Side-chain replacements in a minibinder against a DUF218 domain

The surface this binder covered, on a DUF218 domain-containing protein from Planctomycetia, was mostly loops, with a little helix and strand alongside. The 72-residue minibinder met it with two helices and the loop after the second. All structures and binding effects here came from computation, not measurement.

Target: MTILPKDLFCSDEAPQADAAIVCGSSDAEELQQRTAAAVQLLLAGKTGLLLLCAGGRGGSQTESDEATQMLSLAEQAGARSQQIISVPGAGEISEIARECGKLLKQDVRLSSIRSLWLVSSAWHMLRVRIVMKHRLPRQLKLFCHPTAAGITAANWMKQPRGRALAENEIRLIDKLLKNGYSLK

Starting binder: DDDDEEDFKRRGHRAARKLMRQLREALRRGGPGDREAIENLAGIIEIFLRFQRRDLSEEQVREMERLLREAQ

Predicted structure:
Amino acid sequence: MTILPKDLFCSDEAPQADAAIVCGSSDAEELQQRTAAAVQLLLAGKTGLLLLCAGGRGGSQTESDEATQMLSLAEQAGARSQQIISVPGAGEISEIARECGKLLKQDVRLSSIRSLWLVSSAWHMLRVRIVMKHRLPRQLKLFCHPTAAGITAANWMKQPRGRALAENEIRLIDKLLKNGYSLK
Amino acid sequence: DDDDEEDFKRRGHRAARKLMRQLREALRRGGPGDREAIENLAGIIEIFLRFQRRDLSEEQVREMERLLREAQ
């Protein structure tokens, strides 16, 4: 099956979900946009809990590591500490799925979760959905909530970076499909 | 399926009992160091009431509401 660039930009409508998985990014602008999109779900009453997933990639010598920056951004945007679960060591999608899967079993706040928002950049959404569908418990309902800023379905073709991101995502998804992942 | 739904409800019931127990104990201790724990647990219980109410008996809802009033 051939993936077209337009297929990357998954978005779902749902009145709410029990929690949200928020994918971090090493790109500061993407990190801010993803975190803001997640907090908008809280403020709209569409979820009560954010799992802020951040990687431990690269050196920690800078003043702003990814996990600390996500927490700060979420609080500045209006999230309360009780609405946040920080998930460090979760930089890549497979690591996010592994760590969130552990929390679904171990954290009392998450023990009866039946549905999740998946929050990431619009161009990233299909690959996130494919990996989460494959690795998280099958009974969970997963809803895509892409960022509205940055590279989107409306503008990706107009920018060299948008075209490069789309090509790379398609290549990575093709590899997943060849390794037994499913589009549905 | 019905077995999965019953399992989720059992887990939700256990989570609710655990959270209520923790808040009840913090309230009974009532020391200066317990204020932050009380506020945190109350916030968690508010979220539970709003988004996971389907897993609570009416008795659990009433008890959670009572504990939240006491925590104020």
């Amino acid at each position: 099956m051939t993936i077209l660039p337009k297929d990357l930009f998954c978005s779902d409508e749902a009145p709410q979900a029990d929690a949200a998985i928020v994918c971090g990014s090493s790109d500061a602008e993407e990190l801010q946009q993803r975190t803001a999109a997640a907090v908008q779900l809280l403020l709209a009453g569409k979820t009560g809990l954010l799992l802020l997933c951040a990687g431990g990639r690269g050196g920690s010598q800078t003043e702003s590591d990814e996990a600390t920056q996500m927490l700060s951004l979420a609080e500045q945007a209006g999230a309360r500490s009780q609405q946040i679960i920080s998930v460090p060591g979760a930089g890549e999608i497979s690591e996010i799925a592994r760590e969130c899967g552990k929390l679904l079993k171990q954290d009392v706040r998450l023990s009866s979760i039946r549905s999740l928002w998946l929050v990431s950049s619009a161009w990233h959404m299909l690959r996130v959905r494919i990996v989460m569908k494959h690795r998280l418990p099958r009974q969970l309902k997963l809803f895509c909530h892409p960022t509205a800023a940055g590279i989107t379905a409306a503008n990706w073709m107009k920018q060299p970076r948008g075209r490069a991101l789309a090509e790379n995502e398609i290549r990575l998804i093709d590899k997943l499909l060849k390794n037994g992942y499913s589009l549905k | 399926d019905d077995d999965d739904e019953e399992d989720f409800k059992r887990r939700g019931h256990r989570a609710a009992r655990k959270l209520m127990r923790q808040l009840r104990e913090a309230l009974r201790r009532g020391g200066p160091g317990d204020r932050e724990a009380i506020e945190n647990l109350a916030g968690i219980i508010e979220i539970f009431l709003r988004f996971q109410r389907r897993d609570l008996s009416e008795e659990q809802v009433r008890e959670m509401e009572r504990l939240l009033r006491e925590a104020q």

Each mutant was compared with the parent, meaning the best design up to that point. Replacements always refer to the binder.

1. L19I+I44V altered residues resting on target V108 and R109, respectively. Due to this pair, the predicted interaction was severely undermined. Both contacts survived and binder E46 gained a salt bridge to target R80, but binder I47 lost target G48 and Q82. Small changes in shape may have shifted how helix 2 sat.

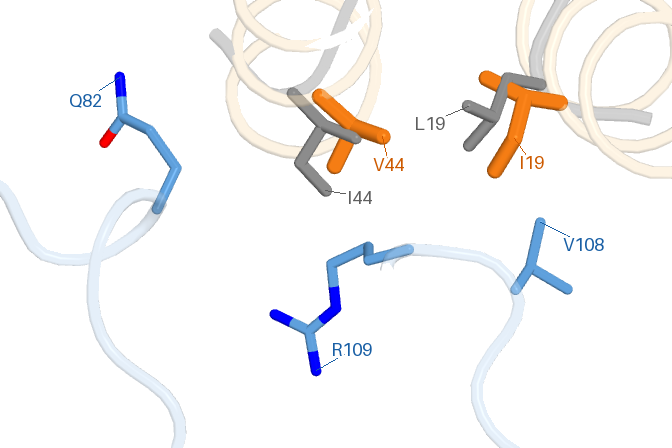
L19I and I44V near target Q82, V108 and R109, with old side chains gray, new ones orange and target residues blue. These views use one predicted model apiece and draw its polar contacts as dashes; some don't hold up in repeat predictions, and the text doesn't count them.

2. In E5Y+A15M+F51D, E5 had formed a salt bridge with target R114, A15 had touched V108, and F51 had covered Q16, G45, T47 and G48. The computed verdict was strongly detrimental. The binder moved, leaving Y5 without a steady partner, M15 on target R161 and D51 near the like-charged target E167. Trading a packed ring for a carboxylate was a plausible cause, as was losing the salt bridge.

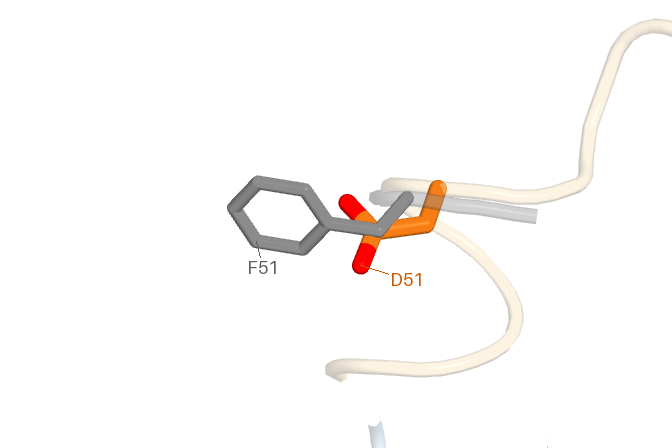
F51D, with the old binder laid onto the new pose and no target residue close enough to draw.

3. E39S+F51W changed a residue whose backbone hydrogen-bonded to target Q82, plus that same phenylalanine. Were the binder to take on both, the predicted result would be improved binding, so this became the parent. S39 only brushed Q82, while W51 kept the old ring's contacts and added target A17, D18 and K46. Binder D4 also reached target Q139, and binder I44 reached Q82. The broader indole probably covered these loops better, although it was never tested alone.

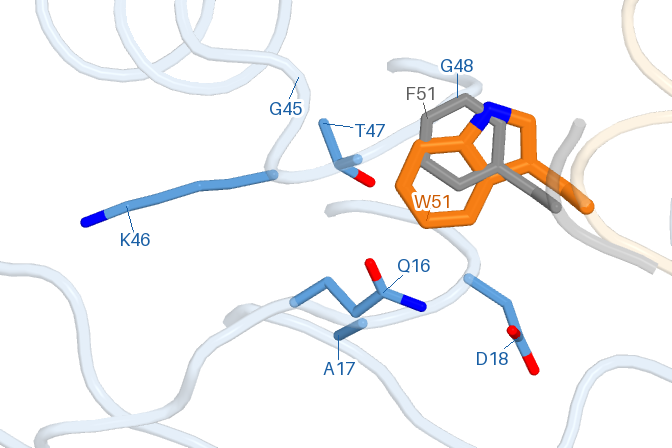
F51W with target Q16, A17, D18 and G45 through G48.

4. N40D+G43V involved helix 2 residues that grazed target Q82, with N40 also near S81. Due to these replacements, modelled binding was badly weakened. No reliable pose emerged, so contacts could not explain it. A new charge or added bulk beside Q82 could have been responsible.

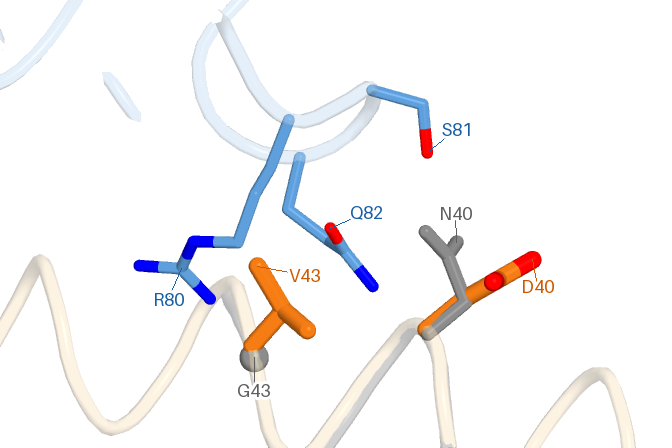
N40D and G43V laid onto the parent's pose, near target R80, S81 and Q82.

5. In D4H+D55K, D4 had leaned on target Q139, while D55 had hydrogen-bonded to S112 and paired with R114. The predicted verdict was heavily detrimental. The binder found no convincing placement. Lysine would put a positive charge beside the target's arginine, making D55K the likelier culprit.

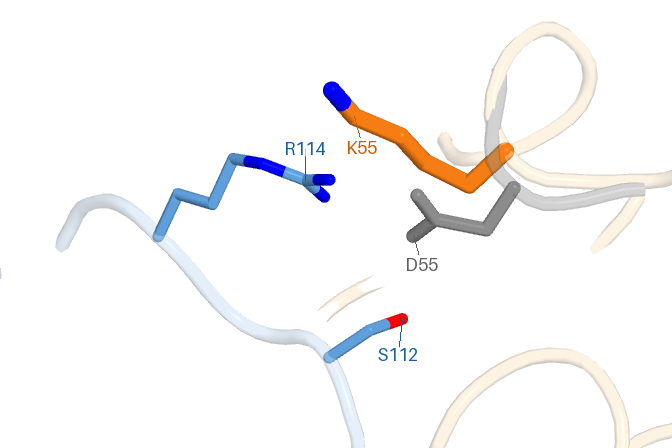
D55K laid onto the parent's pose, with target S112 and R114.

6. K18Q+Q22M+G43V changed a lysine lying against target V108, a glutamine with no steady contact, and the glycine near Q82. With all three, the expected result was better binding, and this mutant became the parent. Q18 stayed on V108, M22 had no steady partner, and V43 packed against Q82, which binder I44 released. Binder F8 gained a backbone hydrogen bond to target S112, while binder A15 eased off V108. Valine plausibly filled space that glycine left empty, though credit could not be separated. Its acceptance here cast suspicion on N40D in mutant 4.

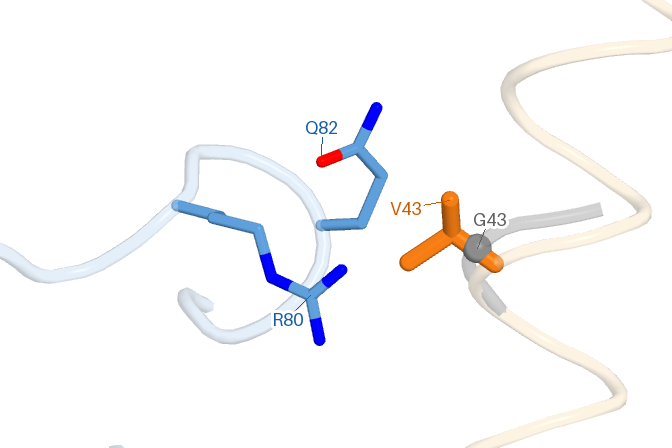
G43V beside target R80 and Q82.

7. In V43I+I47L+R50A, V43 had sat on target Q82, I47 on G48, L49, Q82 and Q83, and R50 had skimmed G45. Due to this combination, the computed interaction was greatly weakened. The binder relocated, with I43 on target Q32 and A36, L47 on target A36, A37 and Q40, and A50 free. The original site may have needed a closer match in shape than these similar hydrophobic residues offered.

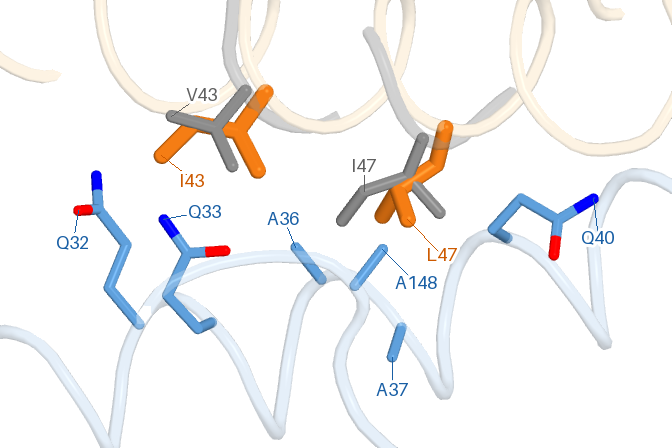
V43I and I47L, with the old binder laid onto the new pose near target Q32, A36, A37 and Q40.

8. F48L+D55N replaced a ring at the fringe of target V108 and R109, and the aspartate holding S112 and R114. The modelled verdict was sharply detrimental. No dependable pose was found. Asparagine keeps aspartate's size without its charge, which suggested that the salt bridge mattered, although F48 may also have supported the binder's fold.

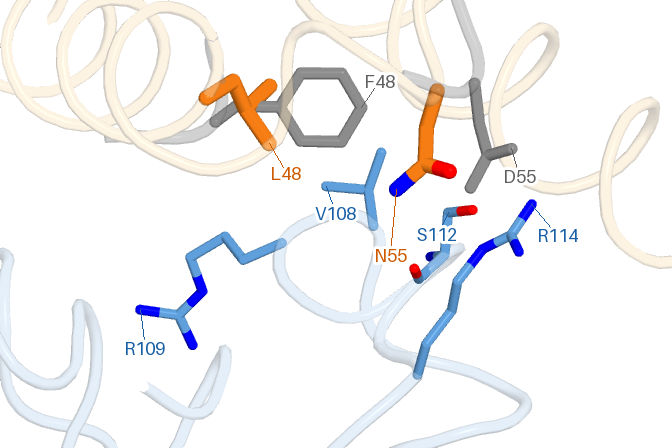
F48L and D55N laid onto the parent's pose, with target V108, R109, S112 and R114.

9. In D4N+F8I+Q52R, D4 had touched target Q139, F8 had engaged S112, R114 and Q139, and Q52 had hydrogen-bonded to the backbone of R109 and S112. Were the binder to adopt these, the predicted result would be a loss of binding. N4 and I8 let go of Q139, R52 bonded to the backbone of R109 and S111, and binder R11 lost target S111. New hydrogen bonds from binder D2 and D3 to target R138 and Q139 apparently did not compensate.

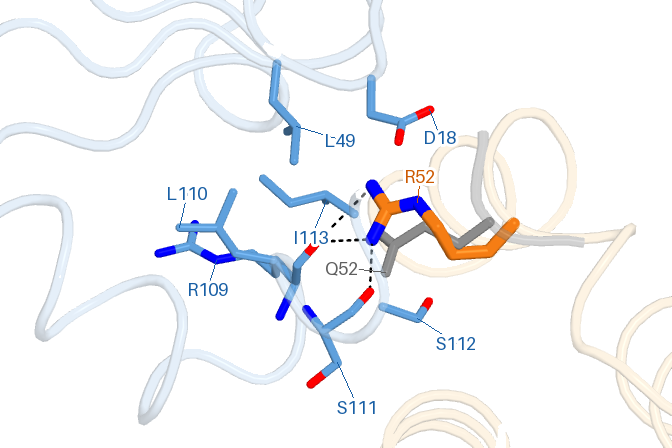
Q52R with target D18, L49 and R109 through I113.

10. R11T+F48M+Q52T changed the arginine bonded to target S111's backbone, the ring near V108 and R109, and the glutamine bridging R109 and S112. Due to these replacements, predicted binding was deeply undermined. The pose became uncertain. Threonine was probably too short to reach the target backbone from either position.

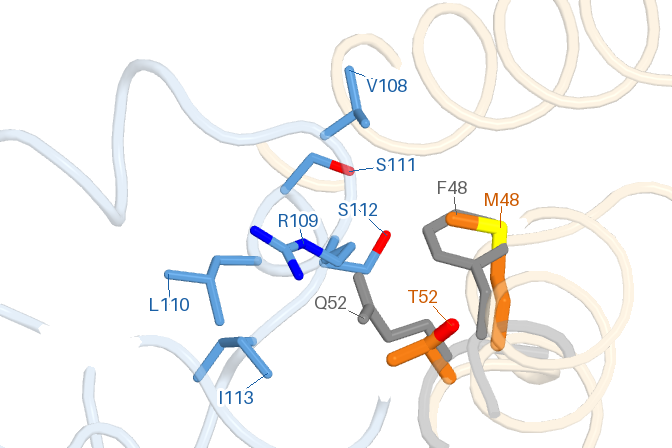
F48M and Q52T with target V108 through I113.

11. D4E+D55S altered the aspartates on target Q139 and on S112 and R114, respectively. The computed verdict was very unfavorable. The binder sat differently, with no steady contact for E4 and S55 just grazing target T2. Serine could not supply a salt bridge, which may have freed the loop from R114.

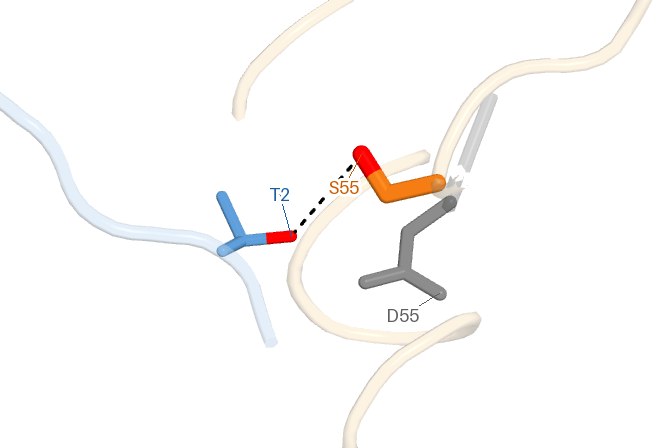
D55S near target T2, with the old binder laid onto the new pose.

12. In V43S+R54L, V43 had packed against target Q82, while R54 had paired with target D18, bonded to S112's backbone and lain along R114 despite their like charges. With both replaced, the expected result was a major loss of binding. No trustworthy pose remained. Leucine could make neither polar interaction, and serine offered less packing surface, so either could have contributed.

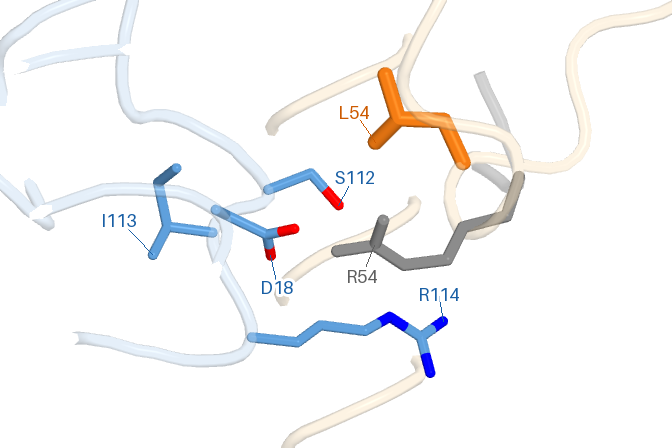
R54L laid onto the parent's pose, with target D18, S112, I113 and R114.

13. I47V+R54H changed that arginine and the isoleucine spanning target G48, L49, Q82 and Q83. Due to the pair, the modelled interaction was severely weakened. V47 retained only G48 and L49, H54 retained only R114, and binder F8 lost its hydrogen bond to target S112. Both new side chains seemed too short for their predecessors' jobs.

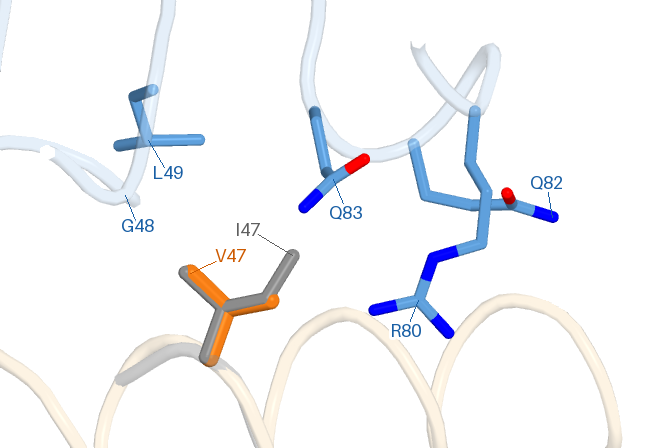
I47V with target G48, L49, R80, Q82 and Q83.

14. In F8Y+Q18K, F8 had lain against target R114 and Q139, and binder Q18 against target V108. The predicted verdict was strongly detrimental. The model gave no reliable placement. Since earlier parents had carried K18, tyrosine's extra hydroxyl was the likelier problem, perhaps through crowding.

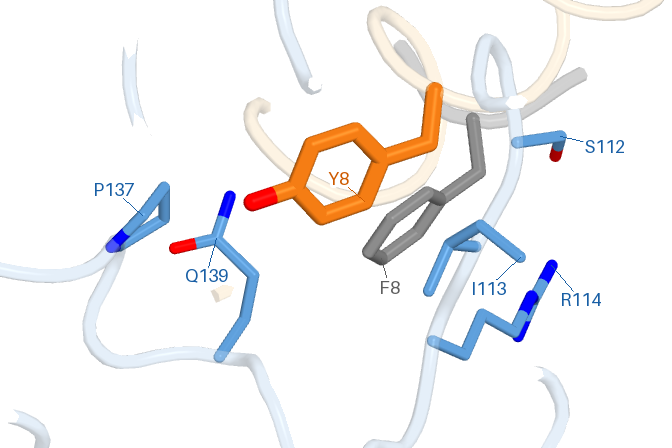
F8Y laid onto the parent's pose, with target S112, R114, P137 and Q139.

15. I47L+R54Y+D55E changed the isoleucine by target L49 and the loop residues paired with target D18 and R114. Were the binder to carry all three, it would be expected to bind far more weakly. Its position was left unresolved. Glutamate kept the charge, so reach might have mattered too, but the accompanying replacements prevented a firm conclusion.

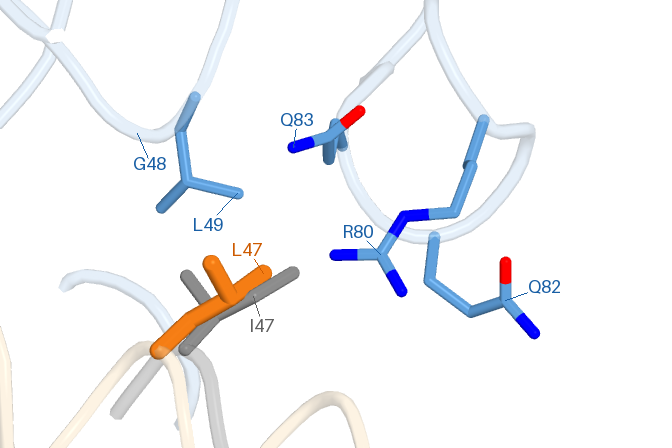
I47L with target G48, L49, R80, Q82 and Q83.

16. In A15Y+D55Q, A15 had lain at the edge of target V108 and S111, and D55 had held S112 and R114. Due to these changes, the computed interaction was badly undermined. No credible pose resulted. Glutamine removed the charge facing R114, and tyrosine may have been too bulky for alanine's space.

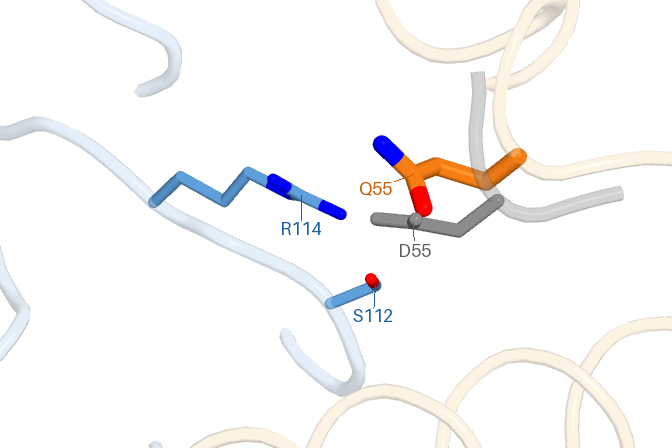
D55Q laid onto the parent's pose, with target S112 and R114.

17. In D4F+E46Q+R54Q, D4 had touched target Q139, E46 had lacked a steady partner, and R54 had linked target D18, S112 and R114. The modelled verdict was heavily detrimental. F4 packed against target P137 and Q139, and Q46 stayed free. Q54 kept only R114, while binder F8 lost target Q139 and binder I47 lost G48. Extra packing probably could not replace the arginine's salt bridge and hydrogen bond.

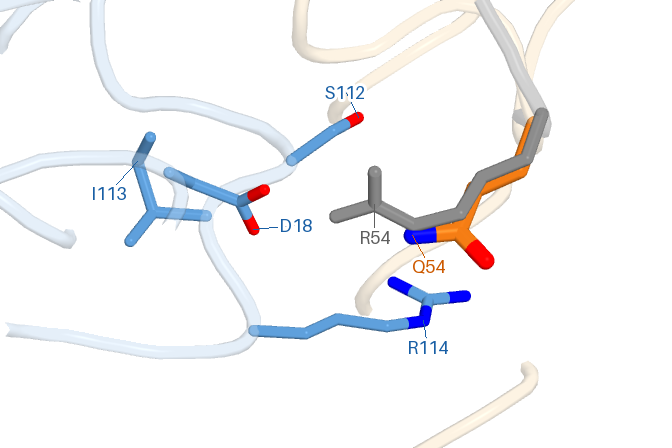
R54Q with target D18, S112, I113 and R114.

The best design overall was mutant 6, carrying K18Q+Q22M+E39S+G43V+F51W. It was predicted to bind far better than the start, with a confidently modelled interface.

Final binder: DDDDEEDFKRRGHRAARQLMRMLREALRRGGPGDREAISNLAVIIEIFLRWQRRDLSEEQVREMERLLREAQ

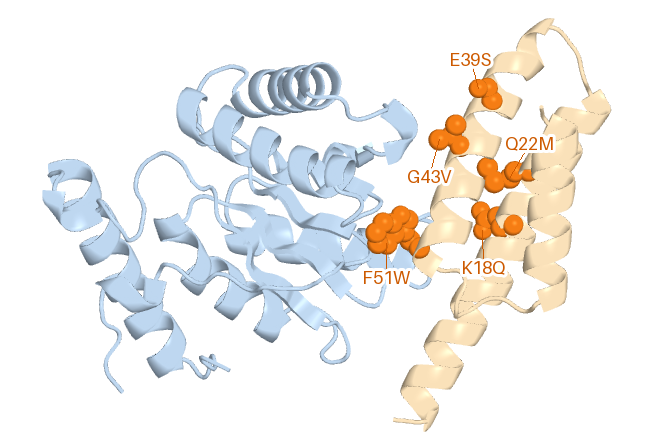
The final complex, with the target pale blue, the binder pale orange and side chains that differ from the start as orange spheres.

For packing, the predictions favored a broad aromatic at binder position 51, with tryptophan covering target Q16 to D18 and G45 to G48. They also favored isoleucine at 47 against target L49, Q82 and Q83, and valine at 43 beside Q82, to which binder N40 hydrogen-bonded. Binder L19 and I44 rested on target V108 and R109, and binder F8 on target R114 and Q139.

On the polar side, they favored long hydrogen-bond donors, binder R11 and Q52, reaching the backbone of the target's R109 to S112 loop. Binder R54 supplied a positive charge for target D18, while binder D55 and E5 supplied negative charges for target R114. Every mutant that altered 47, 54 or 55 was predicted to be far worse, though each carried other replacements too. The predictions therefore argued against removing those charges, putting an acid at 40 or 51, shortening the donors, or assuming that a similar hydrophobic side chain would fit equally well.